Biochemist: The target is small ribosomal subunit protein bS6, with this sequence: MTVKSYDIVIVLDPRLTENNLKDLITKSKKVISSMGGEILTEDNWGLKKLAHPIKNNRDGFYYFIKSRLDVEKIDEIKYNIRVMEGILRISIIKSNVEVVK

The starting minibinder is: SKLRELYIIAVNDKTEVEEMKEDGESDEALVKFINSVIKNLKGYQKVIDVTPYIKDLERLIKKRPVDFDAVIQSLLNLVNYVREHQ

The predicted pose of the binder on its target:
Amino acid sequence: MTVKSYDIVIVLDPRLTENNLKDLITKSKKVISSMGGEILTEDNWGLKKLAHPIKNNRDGFYYFIKSRLDVEKIDEIKYNIRVMEGILRISIIKSNVEVVK
Amino acid sequence: SKLRELYIIAVNDKTEVEEMKEDGESDEALVKFINSVIKNLKGYQKVIDVTPYIKDLERLIKKRPVDFDAVIQSLLNLVNYVREHQ
Repeated sequence: MTVKSYDIVIVLDPRLTENNLKDLITKSKKVISSMGGEILTEDNWGLKKLAHPIKNNRDGFYYFIKSRLDVEKIDEIKYNIRVMEGILRISIIKSNVEVVK
Repeated sequence: SKLRELYIIAVNDKTEVEEMKEDGESDEALVKFINSVIKNLKGYQKVIDVTPYIKDLERLIKKRPVDFDAVIQSLLNLVNYVREHQ
């Protein structure tokens, strides 16, 4: 089992209600923890309107999680979160710096 | 802040190329997308020195076949660079 620190960026549909956004964030965190992830920090980045000239315009509600993850579970975590209605995108990026709790 | 915006954009751009690779998109589609990424990056040159990353992307998209994994790695390097400077 190889555990490393990751940045997790979740993009949610900005048209959802505040309660739906909170529920999806809670469900996403439960997926992470149920697969042995250890959430180190999290940050509500809120609504972002990020323009890109061609197709990479990802307006949405942005939620940030830094978590230790088992590297073998990353694809499963991505899949289980990505399929939730209201999740527009999930990105998981290996962190070079660990935050020790 | 402008650095947080750039971080988010770089993460989205890397993820977009990963999805394009999964979907089997053409070299030409990738080149068109990366040209738009380069154009956007030029808008941040006053904020942080992104010139090395622009040059690397320009070099990579001239090759045929385009190495999608190399482009993904170049964008990941940009993500790490921006994160380090926040």

Every structure and binding outcome discussed here comes from computation, not experiment.

Is the binder's R83Y variant predicted to strengthen or weaken binding?

Structural biologist: Predicted to weaken it. R83, in helix 4, forms a salt bridge with target D7 and a hydrogen bond to the target's K94 backbone. Tyrosine trades these for contacts with target F64 and K66, apparently a poor exchange. The starting design remains our reference, the best so far.

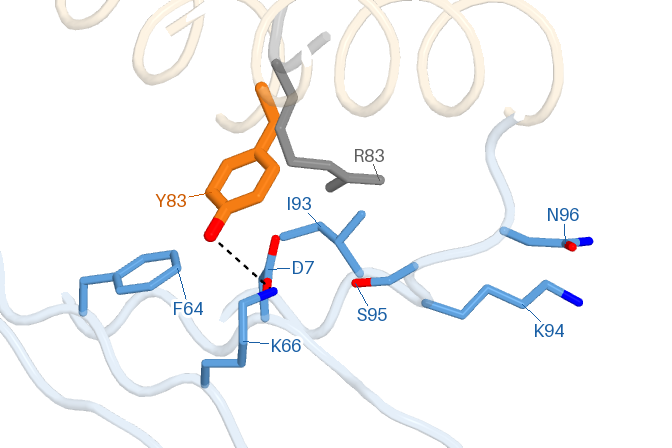
R83Y near target D7, F64, K66 and K94, with the old side chain gray, the new one orange and target residues blue. Throughout, dashed lines are the polar contacts of just the one model drawn; a bond that most other predictions lack is treated as absent in the text.

Biochemist: Could Y7W cost the binder some of its grip?

Structural biologist: No, the predicted grip stays about as before. In helix 1, tryptophan keeps tyrosine's contact with target W45 and adds target V9, but gives up a hydrogen bond to target D7. Binder R4 also loses its salt bridge to target D43. Gains and losses may cancel, and the reference stands.

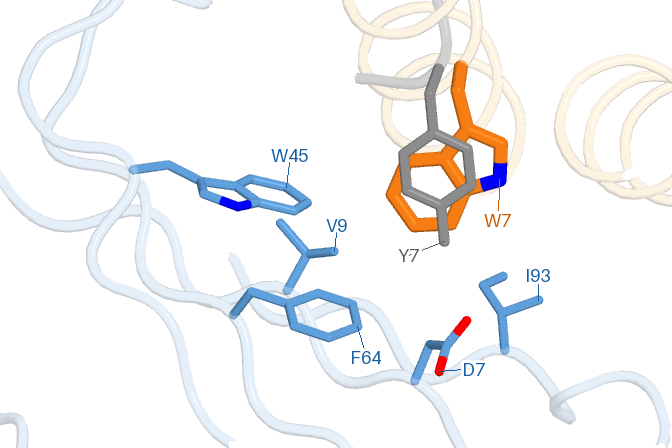
Y7W beside target D7, V9 and W45.

Biochemist: Is combining Y7W, I9D, S74A and V79I likely to make the binder stickier?

Structural biologist: Yes, likely stickier, and this candidate becomes the reference. W7 lies against target D7, V9 and W45. In helix 4, the larger I79 rests on target I93, which valine only grazed. D9 just brushes target A51, and position 74 has no steady contact before or after. Fuller nonpolar packing may help, but no single substitution can take the credit.

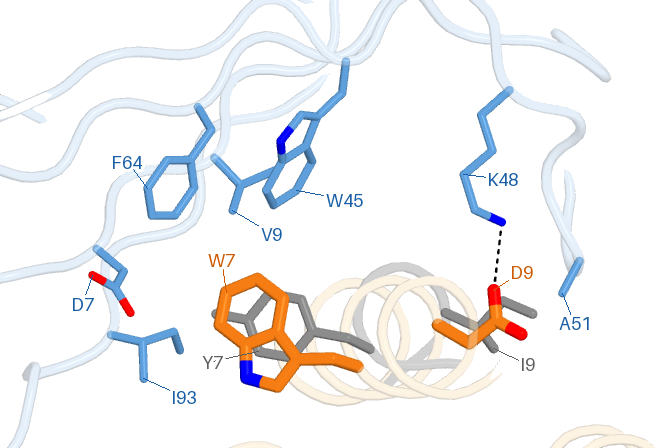
Y7W and I9D with target D7, V9, W45 and A51.

Biochemist: Is D56E predicted to strengthen or weaken binding?

Structural biologist: Neither; predicted binding stays about the same. This helix 3 position keeps its negative charge, and neither side chain steadily contacts the target. The reference keeps D56.

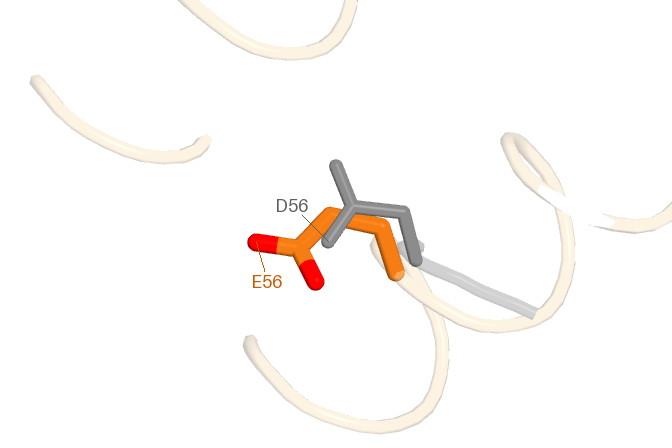
D56E, with no target residue close enough to draw.

Biochemist: Could I8L cost the binder some grip?

Structural biologist: No, the modelled grip tightens. Leucine keeps this helix 1 position's contacts with target W45, K48 and Y62 and also reaches target V9. It matches isoleucine in size but branches farther from the backbone, which probably fits this largely nonpolar patch better. I8L joins the reference.

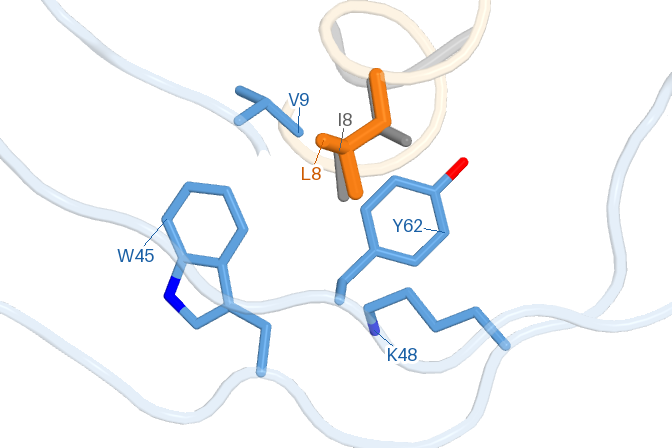
I8L among target V9, W45, K48 and Y62.

Biochemist: Are R4Y, L8A, D9N and E19Q together likely to make it stickier?

Structural biologist: No, it is predicted to be far less sticky. All four lie in helix 1. Alanine lacks leucine's reach to target V9 and K48, and Q19 loses the salt bridge to target R89. New contacts, including Y4 with target F64 and N9 with target A51, apparently cannot compensate. The individual effects are unresolved, and none of these substitutions is kept.

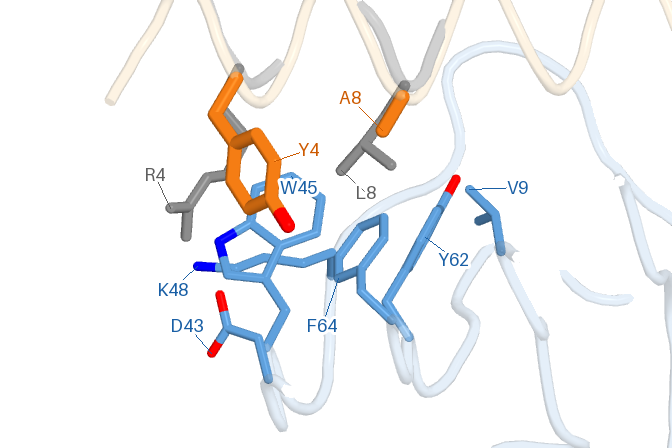
L8A and R4Y with target V9, W45, K48, Y62 and F64.

Biochemist: Is V11E expected to strengthen or weaken binding?

Structural biologist: Expected to weaken it greatly. Binder V11, in helix 1, sits against target I93, whereas glutamate only skims target S91. The binder also loses its T15 hydrogen bond to target S91 and its E22 salt bridge to target R82. A charge at this nonpolar contact probably unsettles the neighbouring interface, so valine stays.

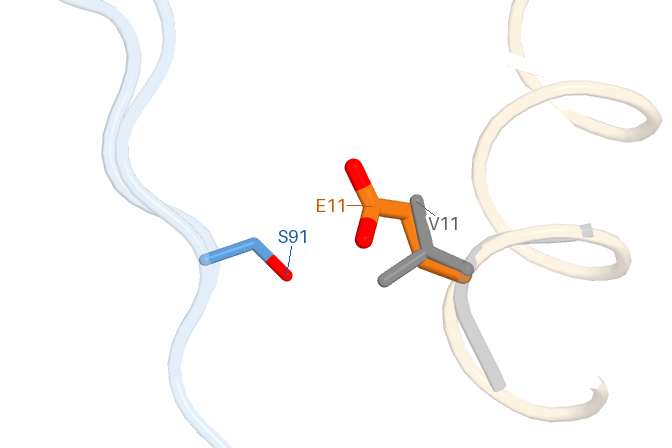
V11E near target S91, with the old binder laid onto the new pose.

Biochemist: Could going back to valine, with I79V, cost some grip?

Structural biologist: No, the computed grip is much as before. The shorter side chain hardly reaches target I93, so that contact seems dispensable here, and V79I alone probably does not explain the earlier combination's gain. The reference retains I79.

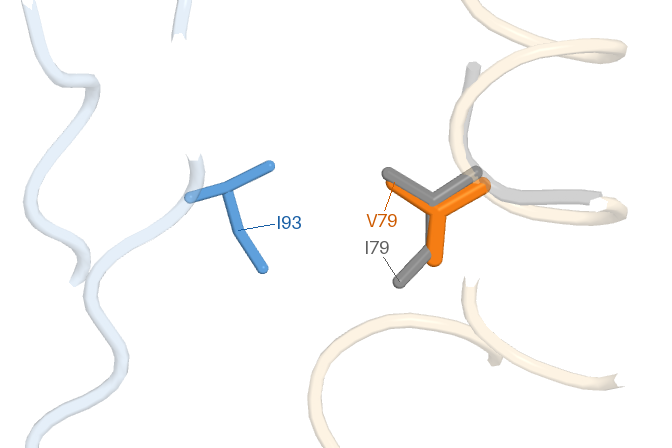
I79V next to target I93.

Biochemist: Is A70E likely to make the binder stickier?

Structural biologist: No, likely unchanged. Neither alanine nor glutamate makes lasting contact with the target from this helix 4 site, which presumably explains why the added charge is tolerated. It is not carried forward.

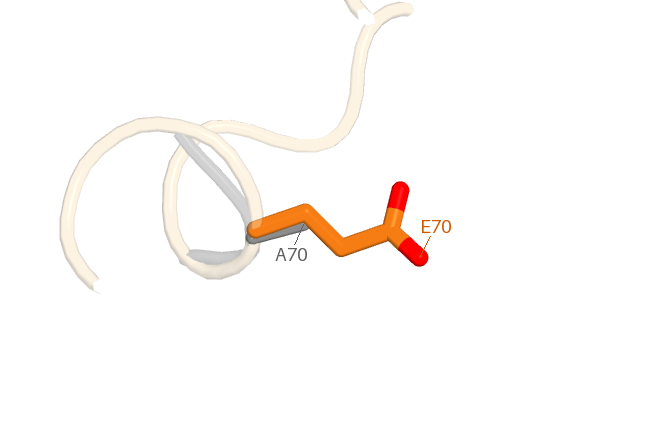
A70E, with no target residue near enough to show.

Biochemist: Is a candidate with R4F, L8P, N12Q and R83F predicted to bind more strongly or more weakly?

Structural biologist: Far more weakly in the prediction, and its placement is too uncertain to describe new contacts. In the reference, R4 and L8 lean on target W45, N12 hydrogen-bonds to target Y62 and R89, and R83 pairs with target D7. Proline lacks the backbone hydrogen that helices rely on and could distort helix 1, but its effect is not isolated. The candidate is dropped.

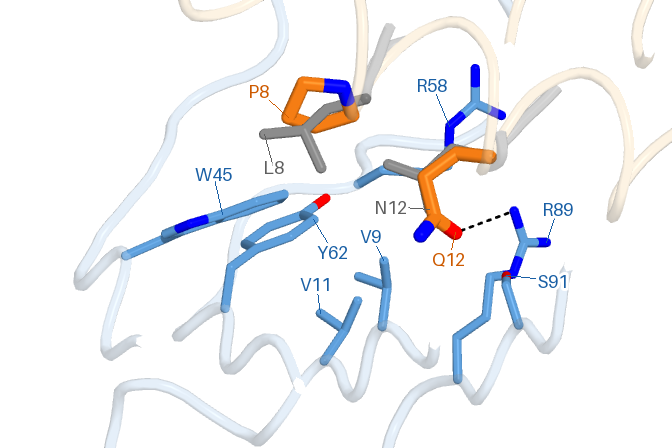
N12Q and L8P with target V9, W45, Y62 and R89.

Biochemist: Could L8F, D13E, E19Q and I79A together cost some grip?

Structural biologist: Yes, the predicted grip loosens sharply. The bulkier F8 loses contact with target K48, Q19 gives up the salt bridge to target R89, and A79 scarcely reaches target I93. E13 preserves a hydrogen bond to target H52, but binder W7 leaves target W45. Several losses may add up, and the reference is unchanged.

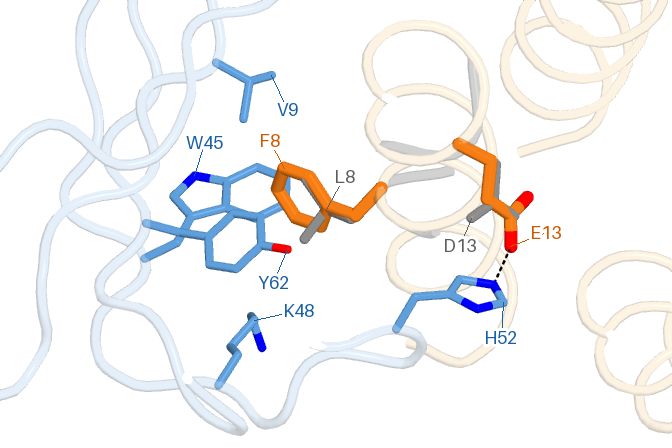
L8F and D13E with target W45, K48, H52 and Y62.

Biochemist: Is E22Q likely to make the binder stickier?

Structural biologist: No, the prediction is about level. Neutral glutamine removes the salt bridge between this end of helix 1 and target R82, leaving only a glancing contact. That pairing seems to contribute little, though the reference keeps E22.

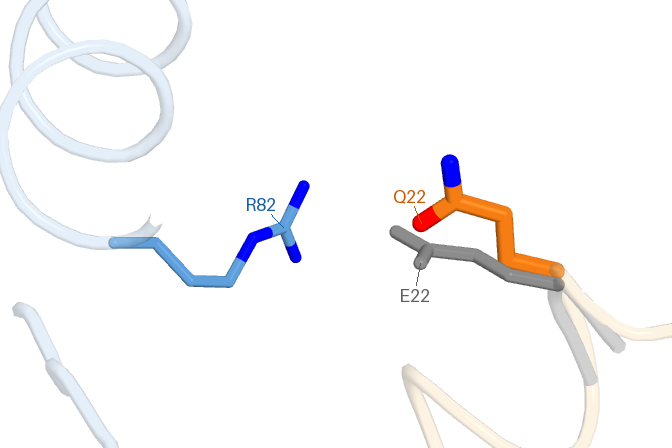
E22Q beside target R82.

Biochemist: Are K14R, E19M, I79L and N80M together predicted to strengthen or weaken binding?

Structural biologist: Predicted to weaken it greatly. R14 only grazes target I93, where lysine lay snugly, and uncharged M19 cannot form the salt bridge to target R89. In helix 4, L79 still meets target I93 and position 80 still just brushes target N96. The contact changes point toward helix 1, without proving which substitution matters. None is retained.

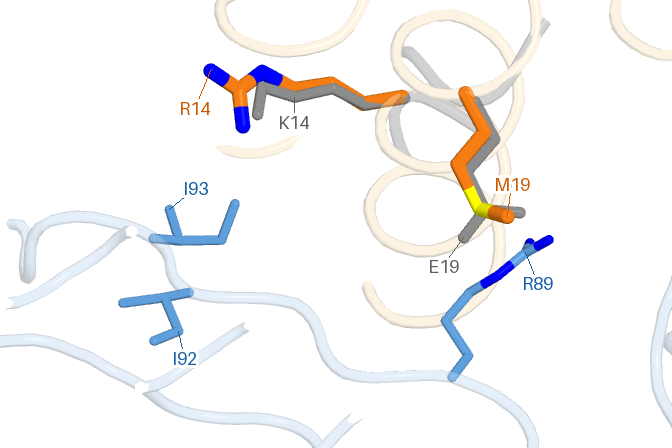
E19M and K14R with target R89, I92 and I93.

Biochemist: Could E22K cost the binder some grip?

Structural biologist: No, the modelled grip stays about as before. Lysine replaces the salt bridge with a positive charge near the positive target R82. Since glutamine is tolerated too, charge here seems unimportant, perhaps because water screens it. E22 stays.

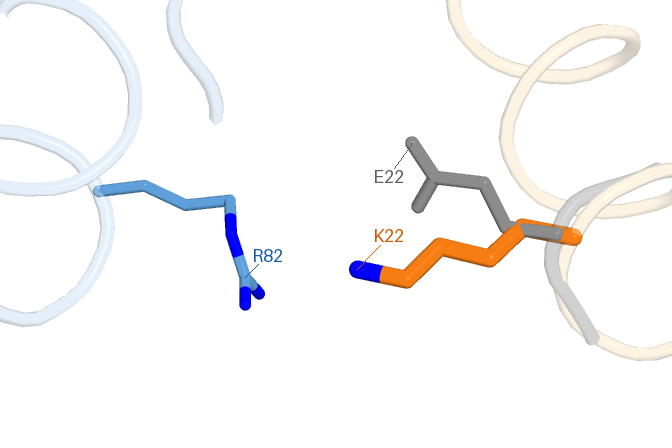
E22K beside target R82.

Biochemist: Is the combination of L8V, D13N, T15H and E16Y likely to be stickier?

Structural biologist: No, likely much less sticky. The smaller V8 misses target V9 and K48, and N13 hydrogen-bonds to target R58 instead of H52. H15 loses the hydrogen bond to target S91. Target R89 loses its salt bridges to binder positions 16 and 19, along with its backbone hydrogen bond with binder N12. Both packing and polar losses plausibly contribute, and the reference stands.

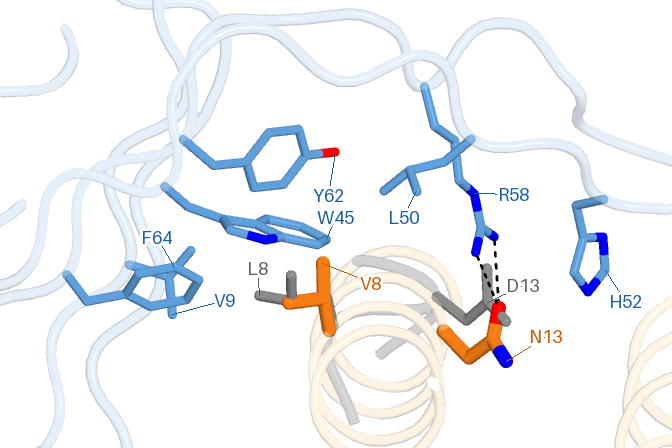
L8V and D13N with target V9, W45, H52, R58 and Y62.

Biochemist: Is E19D predicted to strengthen or weaken binding?

Structural biologist: Neither; predicted binding hardly moves. Aspartate is shorter but still forms the salt bridge to target R89, suggesting that either acid has enough reach. The reference keeps E19.

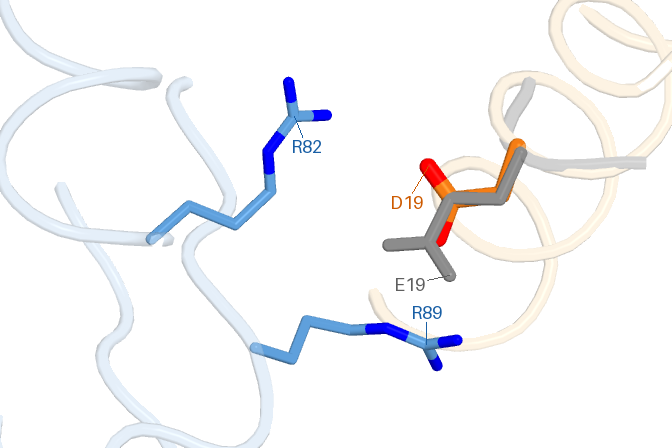
E19D with target R82 and R89.

Biochemist: Could T15S cost some grip?

Structural biologist: No, the computed grip holds. Serine keeps the hydroxyl group, the hydrogen bond to target S91 and the contact with target R89. Threonine's extra methyl seems to add little at this helix 1 site, but T15 remains.

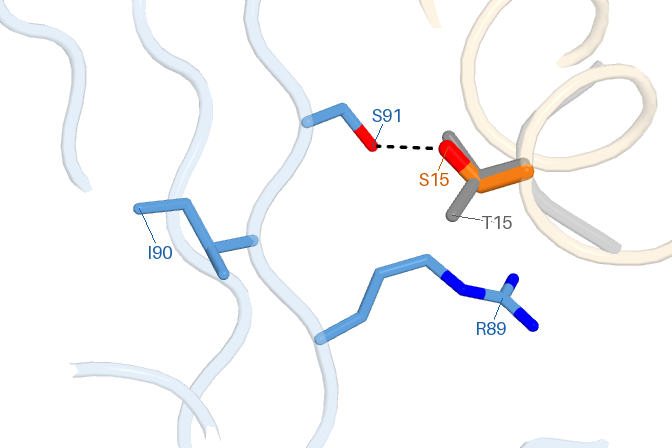
T15S with target R89, I90 and S91.

Biochemist: Is F33Y likely to make the binder stickier?

Structural biologist: No, likely unchanged. Either aromatic ring rests against target H52 from helix 2, and tyrosine's hydroxyl gains no hydrogen bond to the target. The reference keeps F33.

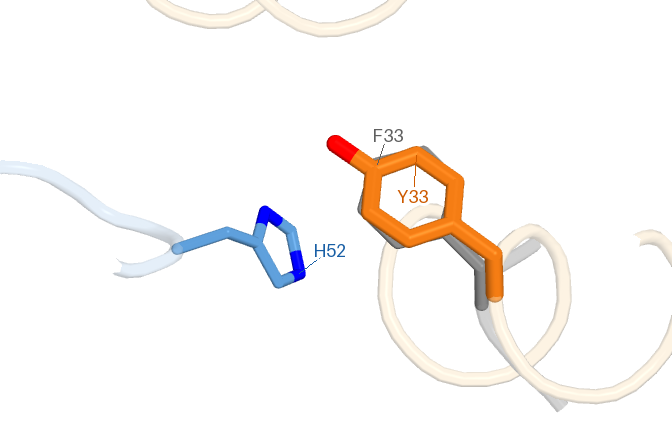
F33Y against target H52.

Biochemist: Which candidate is best overall?

Structural biologist: The one carrying Y7W, I8L, I9D, S74A and V79I. It is predicted to bind far better than the starting design, with a confidently modelled interface. Its sequence is: SKLRELWLDAVNDKTEVEEMKEDGESDEALVKFINSVIKNLKGYQKVIDVTPYIKDLERLIKKRPVDFDAVIQALLNLINYVREHQ

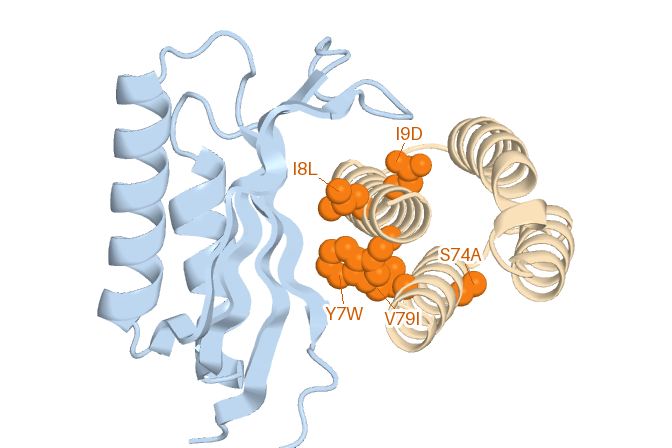
The whole final complex, with the target pale blue, the binder pale orange and side chains that differ from the start as orange spheres.

Biochemist: So what does this target want from a binder?

Structural biologist: The predictions favor a helix that lays nonpolar side chains across the target's strands. Leucine at binder position 8, against target V9, W45, K48 and Y62, is the only isolated gain. Beside it, they favor an aromatic residue at position 7 and valine at 11, facing target I93.

Polar contacts surround that patch. The favored design has N12 bonding to target Y62, a small hydroxyl side chain at 15 for target S91, and acids at 16 and 19 for target R89. Every candidate that removes the acid at 19 fares far worse, although each carries other substitutions too. In helix 4, arginine is favored over tyrosine at 83, where it engages target D7 and the K94 backbone.

Binder positions 22, 33, 56, 70 and 79 tolerate the single substitutions tried, and position 22 shows that a modelled salt bridge need not matter. The predictions argue directly against glutamate at 11. Less directly, from combined substitutions, they argue against shrinking or enlarging L8, putting proline there, or depriving target R89 of its acidic partners.